A minibinder against a Crp/Fnr family transcriptional regulator

The target is a Crp/Fnr family transcriptional regulator from Candidatus Binatus sp., possibly a single domain of it, with the sequence: MKSFQGSEGRMRLTNALISQPLIRDKDLAAAVEPYLKLDEIFSGTNLIKQGASDTDLFLILSGGFSVAINGNVVALKKAGEHVGEMAVVDPFAPRSASVTATSDSVVARITEHDFSALADRYPRLWRRIALELASRLRDGNSAVREKPGQAACG

The starting design is a minibinder of 89 residues: NSLEEEKKIFREELFELLKRRRDILVDKTPSSSQQADFFKILRAFFKIYKRFAESEEELEEMREVILEILKKNKSEAMAELLIELFRFR

Folding the sequences together gives this model.
């Protein structure tokens, strides 16, 4: 996707990152950016397959995705949200859901290794992940959420 | 120094968040599906804590909280969490 290249494209990427609740601030956006690989994901393409062993985290920059468990769509995700974060915390567990593009989309991919190293240097990343986990514990049912935009998928 | 201070504050928050959850979660008997999700989340929580704990004493405090939760939730499928609780950092 060319819209994120060049000096204007870099600015658009930074603004897209700041709009992510996981990133939020300019300093962290700048720290994360060098580790991101941007990928175009065409409608219908499977970004994450349930049962797989890959561990990348994906930030949704544009477009949208469905999250399905055992073939049943349980959530919709859109630009500004992320998917795959559980693999960053527990990289030996298989992917718990499939994530499929519902429209032509752009994602920023970061490896589990790089994200973890950054989060160790910027503890607020781990804090934000931990707050999401605490919210799931409070609700008492982390696997059956109907609300779109909930960031607890992976 | 600022990084070390931020880490300390986060460790305290994380510990208190889990303790608050312990008190709430022991009032419920989750289904087997909810138990599996619960243990996965609890394991993830401990793995984050291990990254910032500065002493074995801090790790032991968190282990004790988690073990108390496990006693009250009696589950055959706790093996991965138990292994993680005692794995080296």
């Amino acid at each position: 996707m060319k819209s994120f290249q060049g000096s204007e494209g870099r600015m658009r990427l930074t603004n897209a990152l700041i709009s992510q609740p996981l990133i939020r601030d300019k300093d962290l956006a700048a720290a994360v950016e060098p580790y991101l690989k941007l990928d175009e994901i065409f409608s219908g393409t499977n970004l994450i397959k349930q049962g797989a062993s890959d561990t990348d985290l994906f930030l949704i920059l544009s477009g949208g995705f469905s999250v399905a468990i055992n073939g049943n769509v349980v959530a919709l995700k859109k630009a500004g949200e992320h998917v795959g974060e559980m693999a960053v915390v527990d990289p030996f567990a298989p992917r718990s859901a499939s994530v499929t593009a519902t429209s032509d989309s752009v994602v920023a991919r970061i490896t589990e290794h790089d994200f973890s190293a950054l989060a160790d240097r910027y503890p607020r990343l781990w804090r934000r992940i931990a707050l999401e986990l605490a919210s799931r514990l409070r609700d008492g049912n982390s696997a059956v959420r109907e609300k779109p935009g909930q960031a607890a998928c992976g | 120094n600022s990084l070390e201070e931020e880490k300390k504050i986060f460790r305290e928050e994380l510990f208190e968040l889990l303790k608050r959850r312990r008190d709430i979660l022991v009032d419920k008997t989750p289904s087997s599906s909810q138990q599996a999700d619960f243990f996965k989340i609890l394991r993830a929580f401990f793995k984050i804590y291990k990254r910032f704990a500065e002493s074995e004493e801090e790790l032991e405090e968190m282990r004790e909280v988690i073990l108390e939760i496990l006693k009250k939730n009696k589950s055959e499928a706790m093996a991965e969490l138990l292994i993680e609780l005692f794995r080296f950092r």

The site is largely helical. Target residues P123, W126, A130, L133, A134 and L137 form a nonpolar strip, with M86 and V89 alongside and the charges of D90, D120, R127 and R138 around it. From the binder's first helix, L3 and K7 rest on target P123, F10 lies against target W126, R127 and A130, and E13 pairs with target R127. The binder's second helix lays I41, A44, F45, I48 and F52 along the nonpolar surface, while its R43 and K47 form salt bridges to target D90 and its R51 to target D120. All structures and binding effects described here are computed, and none has been measured in a laboratory.

Each trial makes substitutions in the binder and is compared with the current lead, which at first is the starting design.

In trial 1, the predicted outcome of E13Y/D37K is a large loss of binding. Binder E13, in the first helix, had a salt bridge to target R127, whereas D37, in the second, only grazed target S142. The variant cannot be placed on the target with confidence. Tyrosine has no negative charge to offer an arginine, and the new lysine adds positive charge near an arginine-rich surface. Either could be responsible, and the trial does not separate them.

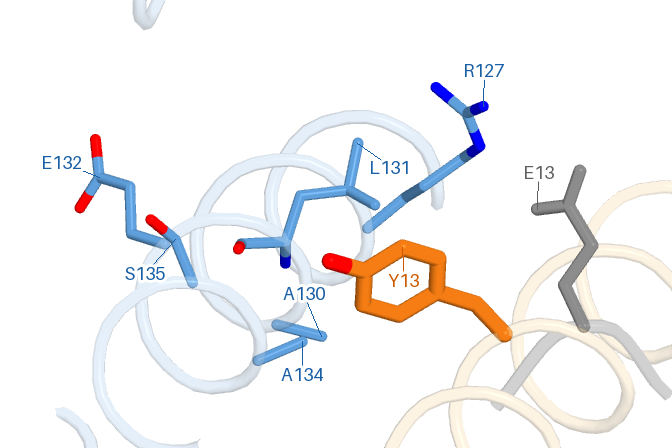
E13Y laid onto the earlier design's pose near target R127, A130, L131 and A134, with the old side chain gray, the new one orange and target residues blue. Each close-up shows one of several predicted models, with close polar atoms joined by dashes; the text counts only contacts that most of the models share.

The change in trial 2 is F10L, and the computed verdict is roughly neutral for binding. Where the phenylalanine reached target W126, R127 and A130, leucine keeps only R127. The hydrogen bond from binder R21 to the backbone of target A134 also disappears, as does the salt bridge from binder K47 to target D90. A smaller hydrophobic side chain appears adequate here, but it brings no advantage and F10 stays.

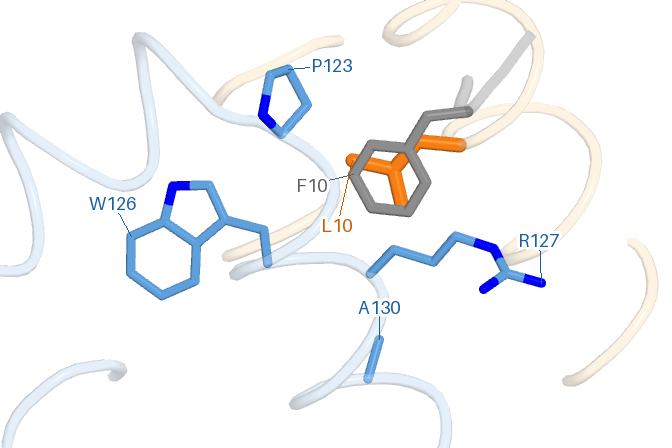
F10L beside target P123, W126, R127 and A130.

Under K7F/K40L/I41G, in trial 3, predicted binding is far worse. In the current lead, binder K7 touches target P123, binder K40 touches target M86, and binder I41 sits among target L133, R136 and L137. No reliable arrangement emerges for the variant. Glycine removes a branched hydrophobic side chain and tends to loosen a helix, making I41G a plausible cause, although both lysines change with it.

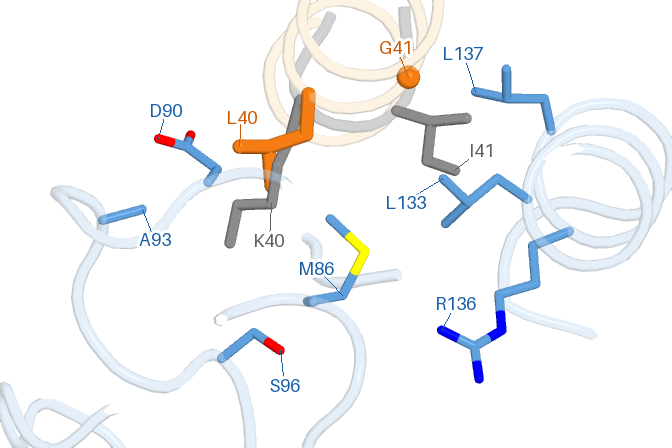
I41G and K40L, with target residues including M86, D90, L133, R136 and L137.

The modelled outcome of trial 4, K7L/I48L, is a loss of binding. Leucine at binder position 7 still meets target P123. At position 48 in the second helix, leucine retains the isoleucine's contacts with target V89, W126 and A130 and adds I129. Binder R21 loses its hydrogen bond to the target backbone, but that also happened with F10L at no evident cost. The contacts therefore do not explain the decline.

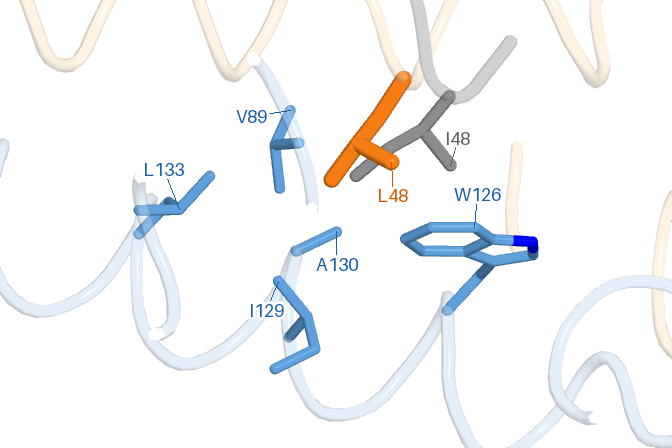
I48L among target V89, W126, I129, A130 and L133.

Trial 5 introduces F10R, which is predicted to destabilize binding. The ring that lay against target W126, R127 and A130 gives way to a positively charged side chain, and the binder's position becomes uncertain. Since leucine is tolerated, loss of aromaticity is unlikely to be the whole problem. More probably, a charge is poorly suited to a partly nonpolar patch next to target R127.

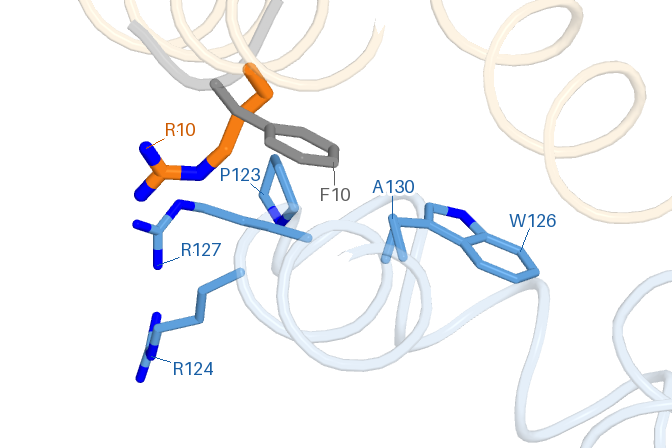
F10R with target P123, R124, W126, R127 and A130.

With E13L/F45K, in trial 6, computed binding is much worse. The substitutions remove the acidic partner of target R127 and replace the second-helix phenylalanine that rested on target A134. The resulting complex is too uncertain to show new contacts. A lysine facing the nonpolar strip would be costly to strip of water, but the missing salt bridge could matter as well, and neither substitution can be blamed alone.

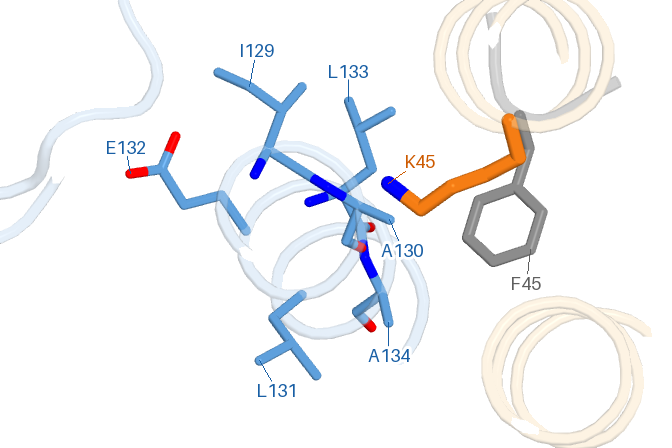
F45K laid onto the earlier design's pose, beside target residues I129 through A134.

The predicted result of R21A/S31T, in trial 7, is no real change in binding. Binder R21, in the first helix, bonded to the backbone of target A134 and lay against target L137 and R138. Alanine keeps only L137, while binder L17 gains a contact with target L131. Loop position 31 has no lasting contact as serine or threonine. Relief of repulsion from target R138 may offset the lost interactions. The current lead is unchanged.

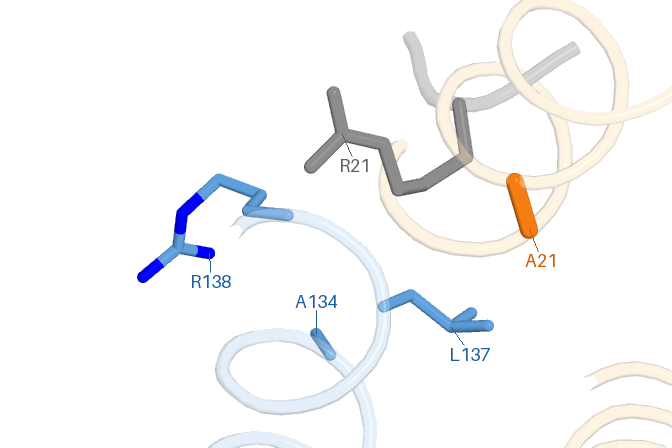
R21A near target A134, L137 and R138.

For trial 8 the change is L3K/K7A/F45W, and the modelled verdict is destabilizing for binding. Binder L3 and K7 both leaned on target P123, and binder F45 on target A134, but the variant has no dependable placement. Tryptophan may be too bulky for its position, or the start of the first helix may lose its hold on the proline. These possibilities remain entangled.

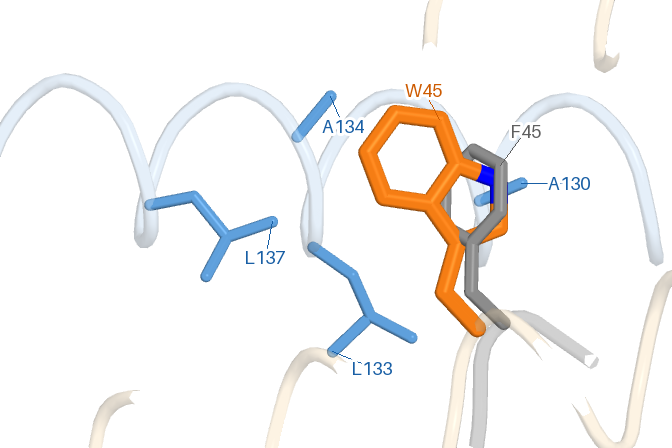
F45W with target A130, L133, A134 and L137.

Under F10K, in trial 9, binding is expected to be far worse. No trustworthy set of contacts replaces those of the phenylalanine with target W126, R127 and A130. Both lysine and arginine fare poorly where leucine is accepted, which suggests that binder position 10 needs a nonpolar side chain and that positive charge is unwelcome near target R124 and R127.

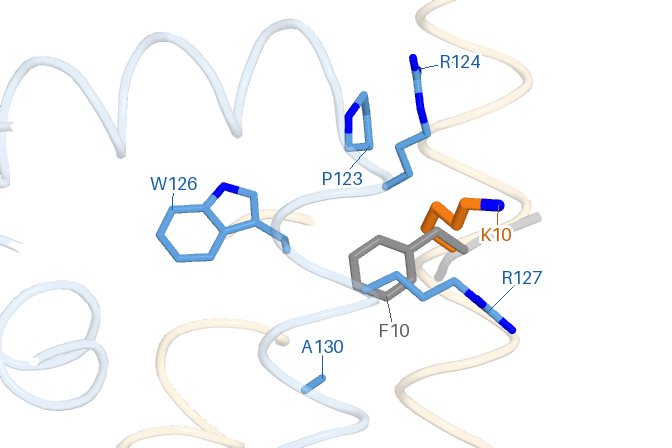
F10K beside target P123, R124, W126, R127 and A130.

In trial 10, the computed outcome of A44S is a loss of binding. The alanine, in the binder's second helix, sits snugly on target V89, whereas serine only skims target M86, V89 and L133. The hydrogen bond from binder R21 is again absent. A likely explanation is that the hydroxyl gives up water without finding a polar partner among these hydrophobic side chains.

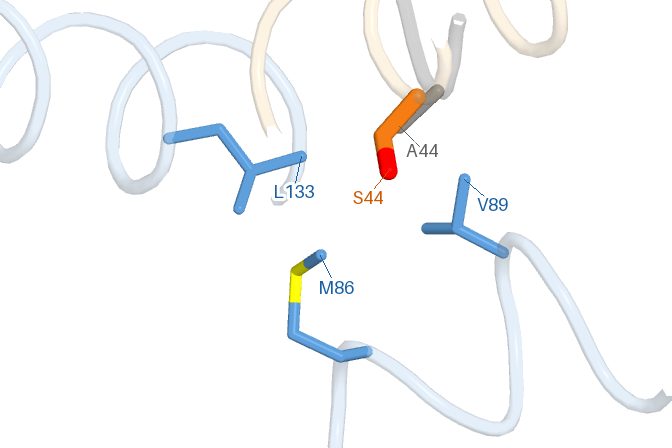
A44S facing target M86, V89 and L133.

Trial 11 makes the single substitution I41G, and the prediction is that it destabilizes binding. Without the side chain that spanned target L133, R136 and L137, the binder finds no well-defined position. This isolates a contribution from I41, probably through packing, helix stability or both. The loss is smaller than with K7F/K40L/I41G, suggesting that one or both lysine replacements added to the damage there.

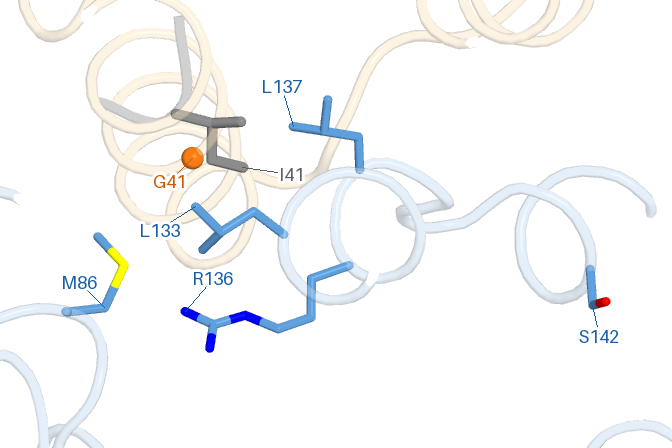
I41G with target M86, L133, R136, L137 and S142.

With D27N, in trial 12, predicted binding is far better. Neither aspartate nor asparagine at this first-helix position makes a persistent contact with the target, and the differences appear elsewhere. Binder F10 leaves target W126 and gains P123 and R124, binder I48 gains target I129, and binder K47 loses its salt bridge to target D90. Removing a negative charge might alter the helix or how the binder seats itself, but the contacts give no clear reason for so large a gain. This variant becomes the current lead.

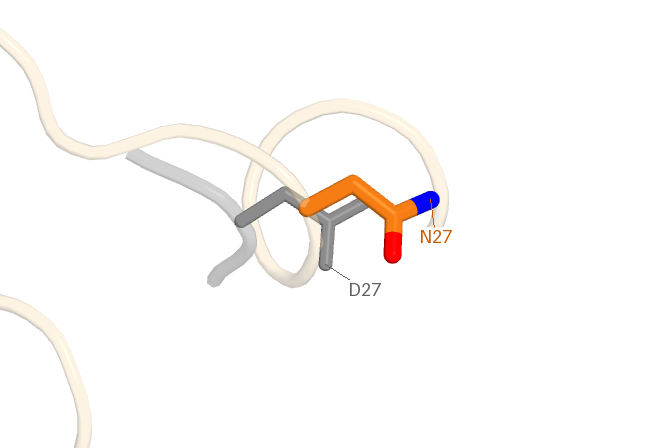
D27N, with no target residue close enough to be drawn.

The modelled outcome of P30L/D37S, in trial 13, is a gain in binding. Binder position 30, in a loop, makes no sustained target contact before or after. D37 has none in the current lead either, but serine in its place lies against target A143 and hydrogen bonds to its backbone. A short hydroxyl side chain suits an accessible peptide group, so this may account for the gain, although replacing proline could also relax the loop. Both substitutions are carried forward with D27N.

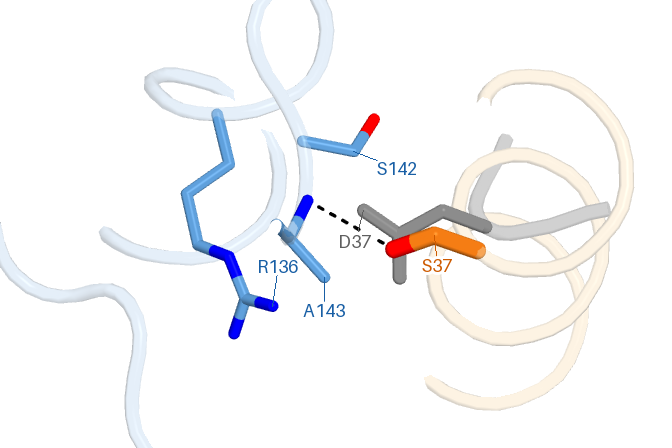
D37S near target R136, S142 and A143.

The change in trial 14 is I24V/F38V/F45Y, with a computed verdict of stabilizing for binding. In the binder's first helix, I24 only brushed target R138, while valine settles against target N141. In the second helix, valine at 38 preserves the contact with target L137, and tyrosine at 45 keeps target A130 but gives up A134. Contacts from binder E6 to target P123 and from binder L42 to target L137 also lapse. The smaller side chains may let the helices fit more comfortably, but no single substitution can be credited. All three enter the current lead.

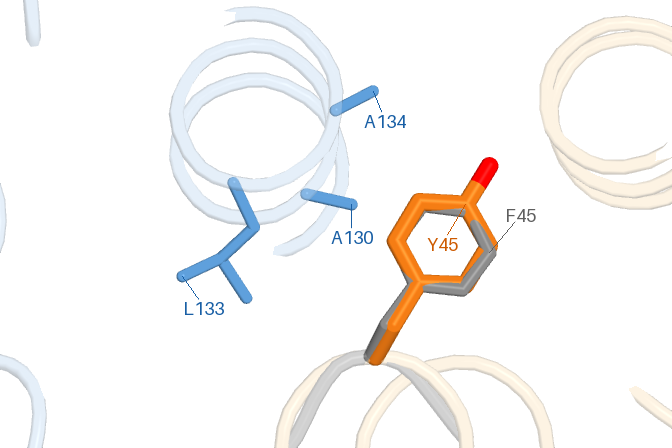
F45Y beside target A130, L133 and A134.

Under I48M, in trial 15, predicted binding is far worse. Methionine still reaches target V89, W126 and A130 but loses I129. The first helix also rearranges its contacts: binder K7 leaves target P123, and binder F10 leaves target P123 and R124. In exchange, binder L3 meets target R121, and binder E6 touches target P123 and forms a salt bridge with target R124. The compact, beta-branched shape of isoleucine may seat the binder in a way that flexible methionine cannot. The loss with K7L/I48L fits that reading without proving it. I48 is retained.

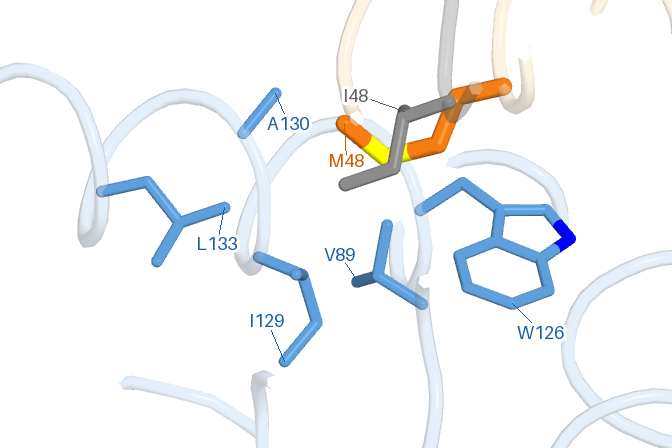
I48M among target V89, W126, I129, A130 and L133.

The best design overall is that of trial 14, carrying I24V/D27N/P30L/D37S/F38V/F45Y. Its interface is modelled with confidence, and it is predicted to bind far better than the starting design. Its sequence is: NSLEEEKKIFREELFELLKRRRDVLVNKTLSSSQQASVFKILRAYFKIYKRFAESEEELEEMREVILEILKKNKSEAMAELLIELFRFR

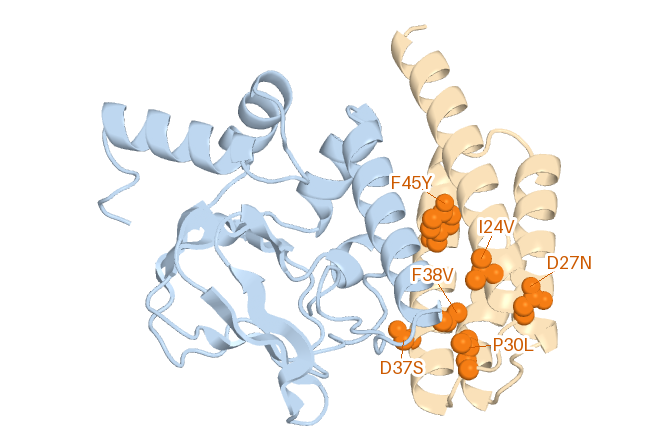
The whole final complex, with the target pale blue, the binder pale orange and the side chains that differ from the start as orange spheres.

The predictions favor a binder that covers this target's nonpolar strip with closely fitting hydrophobic side chains. On the binder's second helix, that means isoleucine at 41 against target L133, R136 and L137, a small nonpolar alanine at 44 against target M86 and V89, and isoleucine at 48 among target V89, W126, I129 and A130. Phenylalanine or tyrosine serves at binder position 45, and valine suffices at 38. On the first helix, position 10 calls for a nonpolar residue such as phenylalanine or leucine. Around this core, the best design keeps salt bridges from binder E13, R43 and R51 to target R127, D90 and D120, respectively, though none is tested alone.

Away from the core, the predictions strongly favor asparagine over aspartate at binder position 27. They support P30L/D37S and I24V/F38V/F45Y only as groups, and the serine's hydrogen bond is not among the main contacts of the final model. They advise against positive charge at binder position 10, glycine at 41, polar serine at 44 and methionine at 48. With less certainty, because other substitutions accompany them, they also disfavor removing the acid at 13, placing lysine or tryptophan at 45, and using leucine at 48.